Side-chain swaps in a minibinder against a bacterial monooxygenase

The target is an antibiotic biosynthesis monooxygenase from Oceanidesulfovibrio marinus, possibly one domain of it. Its site combines helices, a loop and a strand, and the partner is an 89-residue helical minibinder.

Target sequence: MIVWHSLWQRRLVRAAHSHAKEHATRRPLMSNEPVIVLAMLKFKGPIPQSVLDYLPEVVAKTRAEEGCNSYVPHVPMDGEANQIYLHESWRSKEDLDIHLKTPHLQKLVEVAGPHLAADLDVTLWKSAL

Starting binder: MSREERIAELKELLREYAAIIEGAADSRAAESLRRAIDNPDTSVETLRSIRQLLNIYALYLRIRGDEEYAARGRAIARRIRAVFRELEA

A model of the two together, with the target as the first chain:
Amino acid sequence: MIVWHSLWQRRLVRAAHSHAKEHATRRPLMSNEPVIVLAMLKFKGPIPQSVLDYLPEVVAKTRAEEGCNSYVPHVPMDGEANQIYLHESWRSKEDLDIHLKTPHLQKLVEVAGPHLAADLDVTLWKSAL
Amino acid sequence: MSREERIAELKELLREYAAIIEGAADSRAAESLRRAIDNPDTSVETLRSIRQLLNIYALYLRIRGDEEYAARGRAIARRIRAVFRELEA
């Protein structure tokens, strides 16, 4: 095994976790592009405190999922504090499907849902490059 | 149509939507949602949250290539949206 591999363990564990799993468990050709999710939660008013209070837990639990490459909530830089924009990356469509069935996602939707001004805006993307 | 009748219609449509998801994917998730739908104390706002979860599941049926189930899900989602619009008017 290459020496540089051990020097970069923390940062490379996430990237190398994908690489190592890809090497060790080579997926079929048709299934293995990372899936990018862009999700917008628009609230009727200010982001509810119940949502803000739960957000650290759902982020931590989601990032702990083996198939989660990244999971980052955002708020507007300035102005309105009435929306959350989630930028997510998943190892595969199958791993995203697993995420959808988790209790922590279900709880996020339960906590946020009553306060939404519109349906969740969820779109899926792949890299253009 | 009375508010009570619209809520009953909404619950029936949500049950049908959950059955589409169960037929394609995960019976445990669908069972949990059906219990919430059937609970007489469940608020309209909770039904809105259930709709959001079902919409997410329907999206992933399309992505997984389960097009028949995805098309059925889209059709019923349109009917559900219309009922919600009337309830919130």

At the start, the binder's third helix lies across the target's Lys93, Gln106, Val109, Leu116, Asp119, Leu120, Val122 and Leu124. All structures and outcomes here come from computed predictions, not from measured affinities. Each variant is compared with the template, the best design so far. Swaps are always in the binder, and the residues they touch belong to the target.

1. Q: Arg48, in the third helix, only grazes the target's Gly113 and Leu116. What is the expected effect of Arg48Lys on binding? A: It is expected to enhance binding, and the variant becomes the template. Lys48 packs on Pro114, and the binder's Ser49 gains a hydrogen bond to the backbone of target Glu110. The slimmer side chain probably fits well enough to offset the like charge of the target's nearby Lys44.

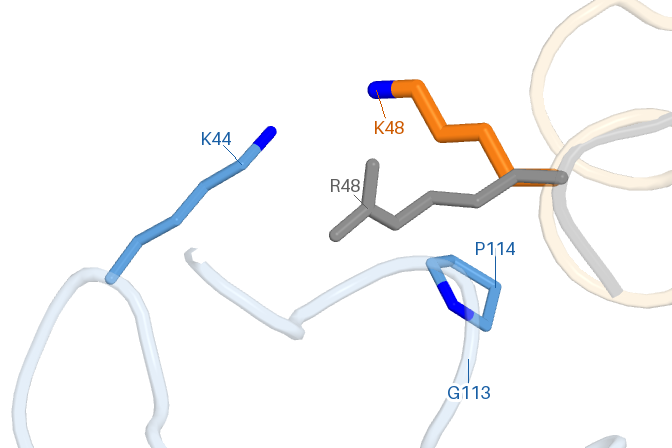
Arg48Lys near Lys44, Gly113 and Pro114, with the old side chain gray, the new one orange and target residues blue. Dashes in these pictures mark polar contacts in a single prediction; the text goes by what most predictions agree on, which may be fewer bonds.

2. Q: Tyr60, in the third helix, packs on the target's Asp97 and Leu100; loop residue Ser43 has no steady contact, and fourth-helix Glu88 brushes Lys44. Do Ser43Thr, Tyr60Arg and Glu88Asp reduce predicted affinity? A: No, they raise it, and all three are kept. The pose shifts, and Arg60 forms a salt bridge with Asp97 while packing on Leu100 and the like-charged Lys101. Thr43 and Asp88 make no lasting contact. The bridge is a plausible cause, but no swap is tested alone.

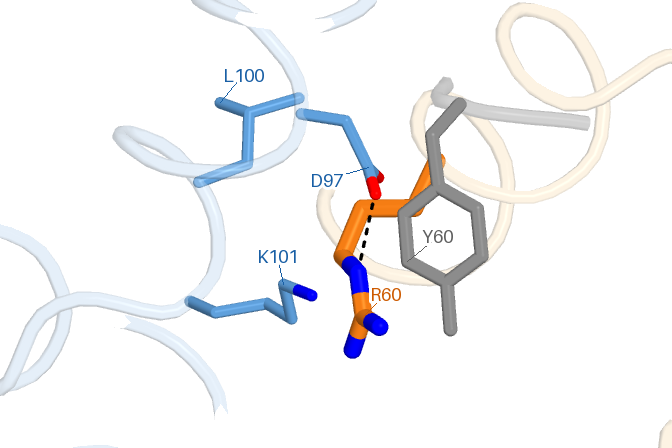
Tyr60Arg beside the target's Asp97, Leu100 and Lys101.

3. Q: In the third helix, Asn55 hydrogen-bonds to the target's Asp119 and Ile56 packs on Leu100 and Leu120; second-helix Arg28 has no steady partner. Is Arg28Leu with Asn55Asp and Ile56Pro predicted to improve on the template? A: No, it is a large step backward, with no reliable placement on the target. Proline may disrupt the helix and Asp55 may repel Asp119, but the effects cannot be separated.

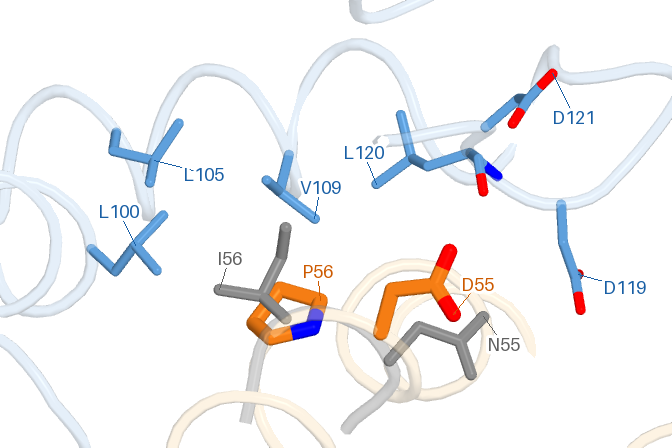
Ile56Pro and Asn55Asp, overlaid on the template's pose, near the target's Leu100, Asp119 and Leu120.

4. Q: Arg64, in the third helix, lightly touches the target's Asp97. How is Arg64His expected to affect binding? A: It is expected to diminish binding greatly. His64 hydrogen-bonds to Asp97, but the pose shifts: the binder's Gln52 and Asn55 lose their bonds to Asp119, with Asn55 turning to the Leu120 backbone, and its Leu53 leaves Gln106. The new bonds apparently do not repay those losses.

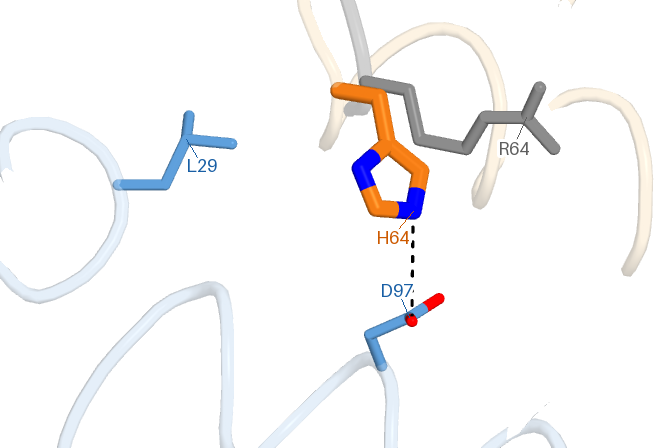
Arg64His with the target's Leu29 and Asp97.

5. Q: Leu53, in the third helix, packs on the target's Trp4, Gln106 and Val109. Does Leu53Asn reduce predicted affinity? A: Yes, sharply. Asn53 loses Trp4 and hardly reaches the other two. The binder moves, and its Arg51 and Gln52 lose their polar links to Asp119. A small amide probably cannot replace leucine against this largely nonpolar patch.

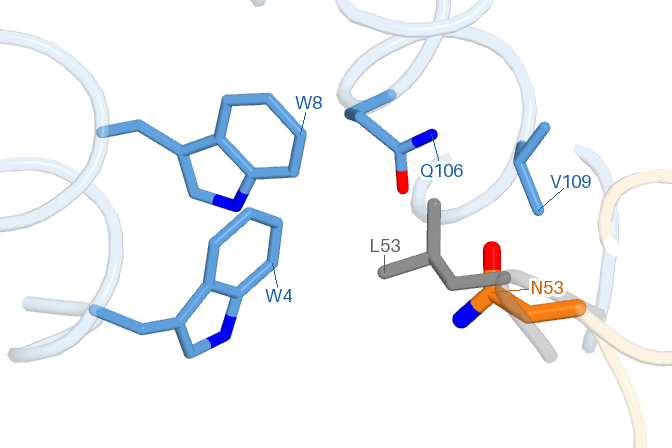
Leu53Asn among the target's Trp4, Trp8, Gln106 and Val109.

6. Q: Arg28 makes no steady contact from the second helix. Is Arg28Glu predicted to be an improvement? A: Yes, and it is carried forward. Glu28 just reaches the target's Arg10. A negative charge may suit this arginine-rich stretch, though so faint a contact is thin evidence.

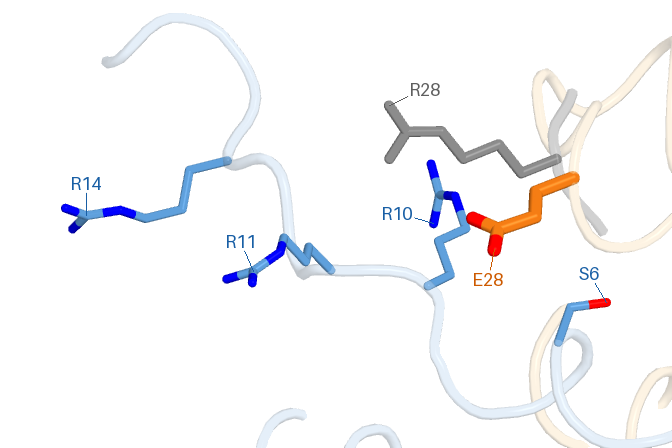
Arg28Glu facing the target's Arg10, Arg11 and Arg14.

7. Q: Glu28 brushes the target's Arg10. What should Glu28Asp do to binding? A: It is expected to weaken binding greatly. Asp28 has no steady partner, and the binder's Lys48 comes off Pro114. Since the charge is unchanged, reach may matter, but the contacts do not fully explain so large a drop.

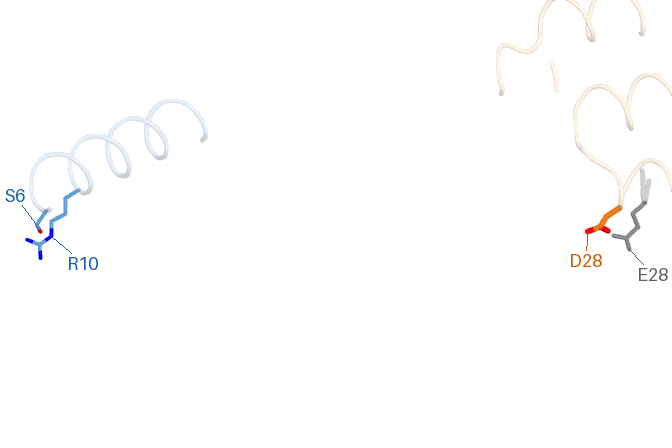
Glu28Asp near the target's Ser6 and Arg10.

8. Q: Ile50, in the third helix, packs on the target's Trp4, while fourth-helix Arg78 has no steady contact. Do Ile50Val and Arg78Lys lower predicted affinity? A: Yes, by a wide margin. Neither new residue holds a contact, and despite gains elsewhere, the binder's Lys48 and Ser49 release Pro114 and Glu110. Valine, one carbon smaller, may fall short of Trp4, although Arg78Lys could contribute.

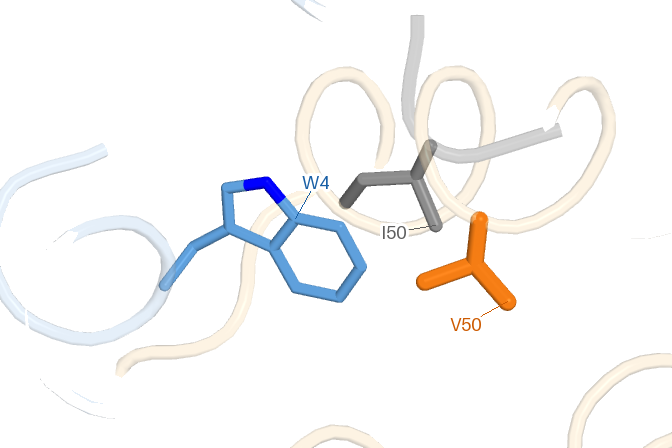
Ile50Val with the target's Trp4.

9. Q: Thr46, early in the third helix, has no lasting target contact. Is Thr46Asn predicted to beat the template? A: No, it is far worse. Asn46 has no partner either, yet the pose shifts and the binder's Lys48 loses Pro114. Contacts at position 46 do not explain the result.

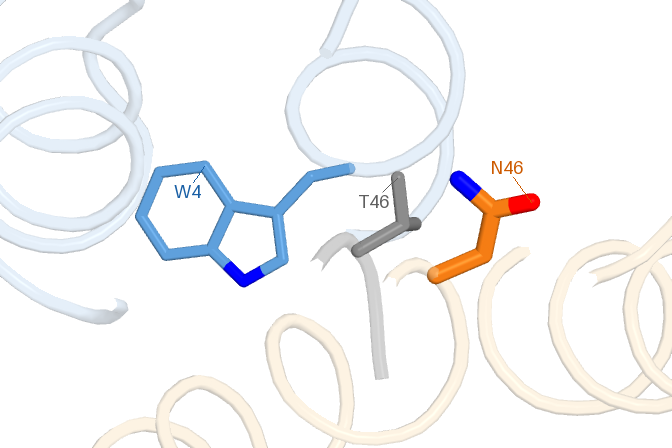
Thr46Asn near the target's Trp4.

10. Q: Lys48 packs on the target's Pro114 and Ile50 on Trp4; loop residue Ala25 touches nothing steadily. What is the expected effect of Ala25Gly, Lys48Arg and Ile50Val? A: They are expected to diminish binding. None of the three new residues holds a contact. Losing both packing points is the likely cost, consistent with variants 1 and 8.

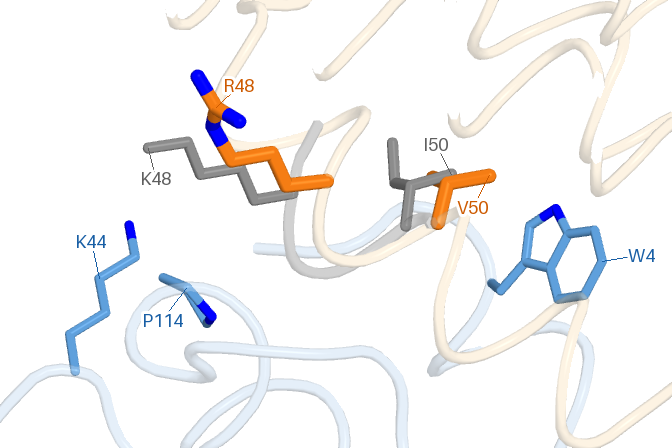
Lys48Arg and Ile50Val with the target's Trp4, Lys44 and Pro114.

11. Q: Glu67, in the fourth helix, makes no steady contact. Does Glu67Asp reduce predicted affinity? A: No, it leaves it about as is, and the template stands. Asp67 also stays clear of the target, which probably explains the tolerance.

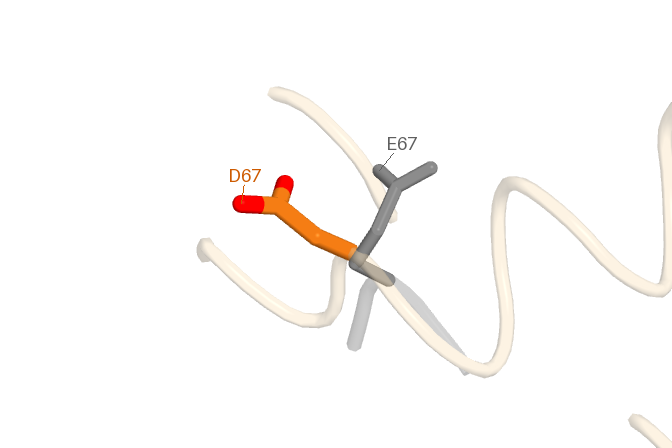
Glu67Asp, with no target residue close enough to draw.

12. Q: In the third helix, Glu45 packs on the target's Pro114 and Arg51 forms a salt bridge with Asp119. Is Glu45Asp with Arg51Ala predicted to be an improvement? A: Yes, and this becomes the template. Asp45 keeps Pro114, Ala51 gives up the bridge, and the binder's Asp88 gains one with target Lys44. The new pairing may compensate, but neither swap can take sole credit.

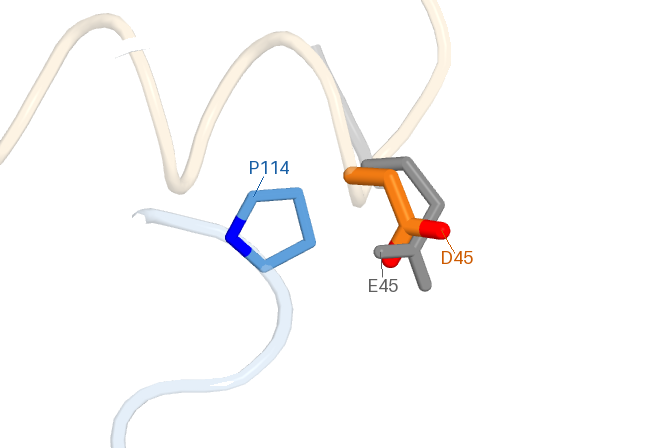
Glu45Asp beside the target's Pro114, with the old binder overlaid on the new pose.

13. Q: Leu53 still rests on the target's Trp4, Gln106 and Val109. How is Leu53Phe expected to affect binding? A: It is expected to diminish it greatly. Phe53 keeps Gln106 and Val109 but loses Trp4, and the binder's Ser32, Lys48 and Ser49 lose contacts with Leu7, Pro114 and Glu110. Together with variant 5, this suggests that shape matters as well as nonpolar character.

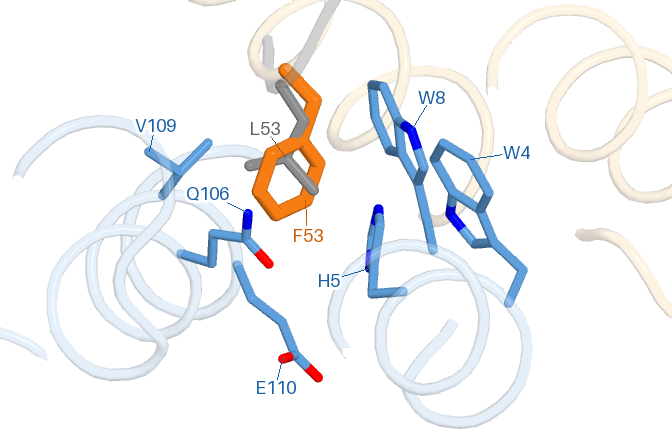
Leu53Phe among the target's Trp4, Trp8, Gln106, Val109 and Glu110.

14. Q: Ile50 and Leu53 share the target's Trp4, Leu53 also meets Gln106 and Val109, and Arg64 now has no steady partner. Do Ile50Val, Leu53Gln and Arg64Ser reduce predicted affinity? A: Yes, steeply. The pose shifts, and of these contacts only Val109 remains, against Gln53. Uncovering Trp4 is a likely cause, though the swaps are not separated.

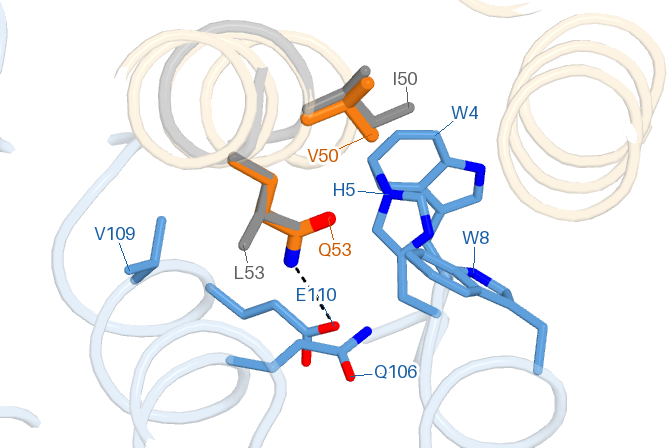
Leu53Gln and Ile50Val near the target's Trp4, Gln106 and Val109.

15. Q: In the third helix, Gln52 packs on the target's Leu116, Asp119 and Leu120, hydrogen-bonding to Asp119 and the Leu120 backbone. Leu59 packs on Leu100, Val122 and Leu124. Is Gln52Ser with Leu59Trp predicted to improve on the template? A: No, it falls far behind, and the model finds no convincing complex. Serine may be too short for those bonds, tryptophan too bulky for that patch, or both.

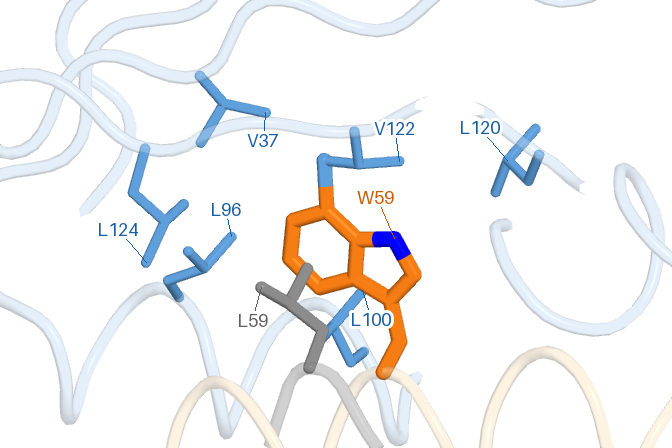
Leu59Trp among the target's Leu100, Val122 and Leu124.

16. Q: Arg81, in the fourth helix, packs on the target's Asp119 and forms a salt bridge with it. What is the expected effect of Arg81Gln? A: Essentially none, and the template stays. Gln81 keeps the packing and hydrogen-bonds to Asp119, suggesting that a neutral donor can stand in for the charge.

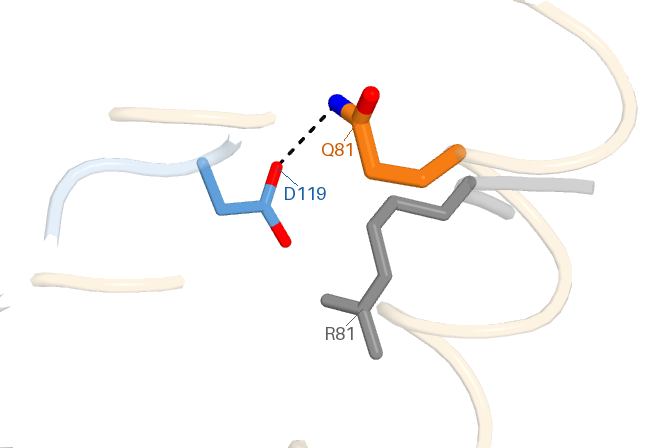
Arg81Gln beside the target's Asp119.

17. Q: Arg81 retains its bridge to the target's Asp119 in the template. Does Arg81Tyr lower predicted affinity? A: Yes, markedly. Tyr81 packs on Ala118 and Asp119 without a polar bond. The pose shifts, and the binder's Ser49, Ile56 and Asp88 lose contacts with Glu110, Leu120 and Lys44. The rigid ring probably cannot present a donor as arginine and glutamine do.

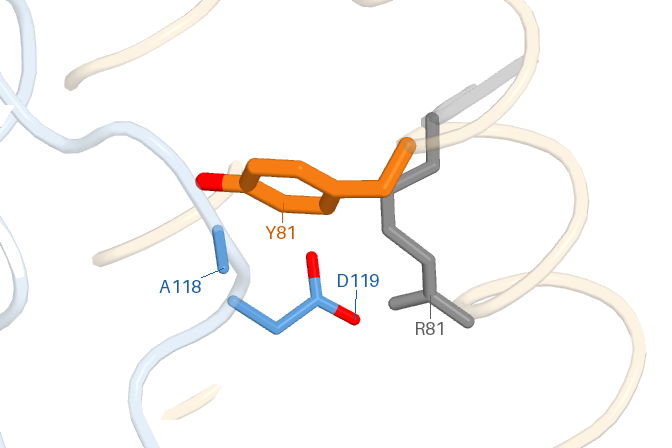
Arg81Tyr against the target's Ala118 and Asp119.

18. Q: Asp45 packs on the target's Pro114 and Leu53 on Trp4, Gln106 and Val109; second-helix Leu33 has no steady contact. Is Leu33Arg with Asp45Phe and Leu53Asn predicted to be an improvement? A: No, it is a major step backward, and no dependable pose emerges. Leu53Asn alone is damaging in variant 5 and may suffice here; the other swaps' roles are unknown.

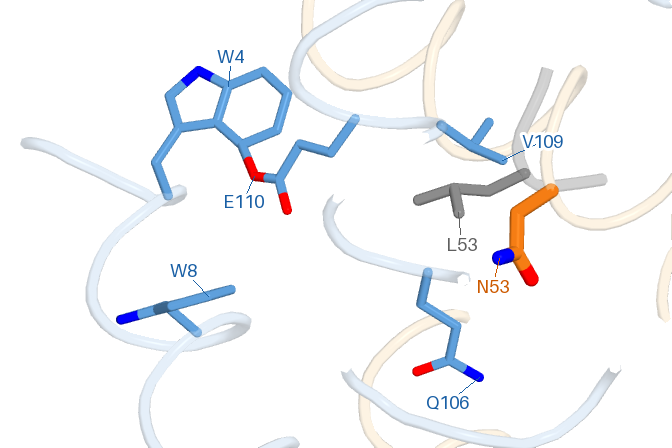
Leu53Asn near the target's Trp4, Trp8, Gln106, Val109 and Glu110.

The best design is variant 12, predicted to bind far better than the start, with a confidently modelled interface. It carries Arg28Glu, Ser43Thr, Glu45Asp, Arg48Lys, Arg51Ala, Tyr60Arg and Glu88Asp.

Final binder: MSREERIAELKELLREYAAIIEGAADSEAAESLRRAIDNPDTTVDTLKSIAQLLNIYALRLRIRGDEEYAARGRAIARRIRAVFRELDA

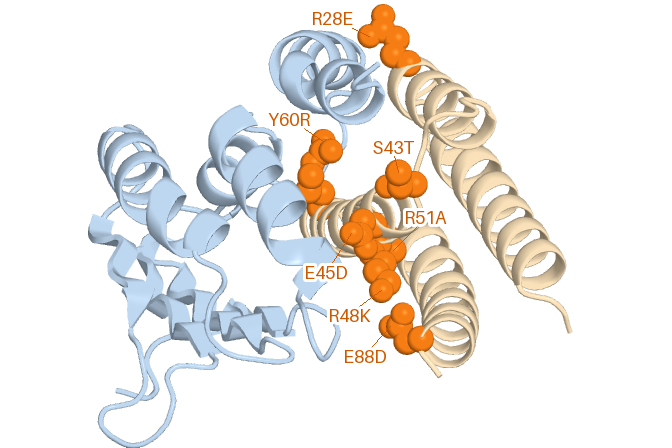
The final complex, with the target pale blue, the binder pale orange and side chains that differ from the start as orange spheres.

The predictions favor a third helix with well-fitted aliphatic side chains: Ile50 and Leu53 on the target's Trp4, Leu53 also on Val109, and Ile56, Leu59 and Ile63 along the target's Leu96, Leu100, Leu120, Val122 and Leu124. Around this core, they favor binder Gln52 bonding to target Asp119 and the Leu120 backbone, arginine or glutamine at 81 facing Asp119, and Lys48 on Pro114. The preferred design also pairs its Arg60 with target Asp97 and its Asp88 with Lys44, and places Glu28 toward Arg10.

The predictions disfavor amides or phenylalanine at binder position 53, tyrosine at 81, aspartate at 28, asparagine at 46 and histidine at 64. Valine at 50, proline at 56, serine at 52 and tryptophan at 59 also look best avoided, though each appears only alongside other swaps.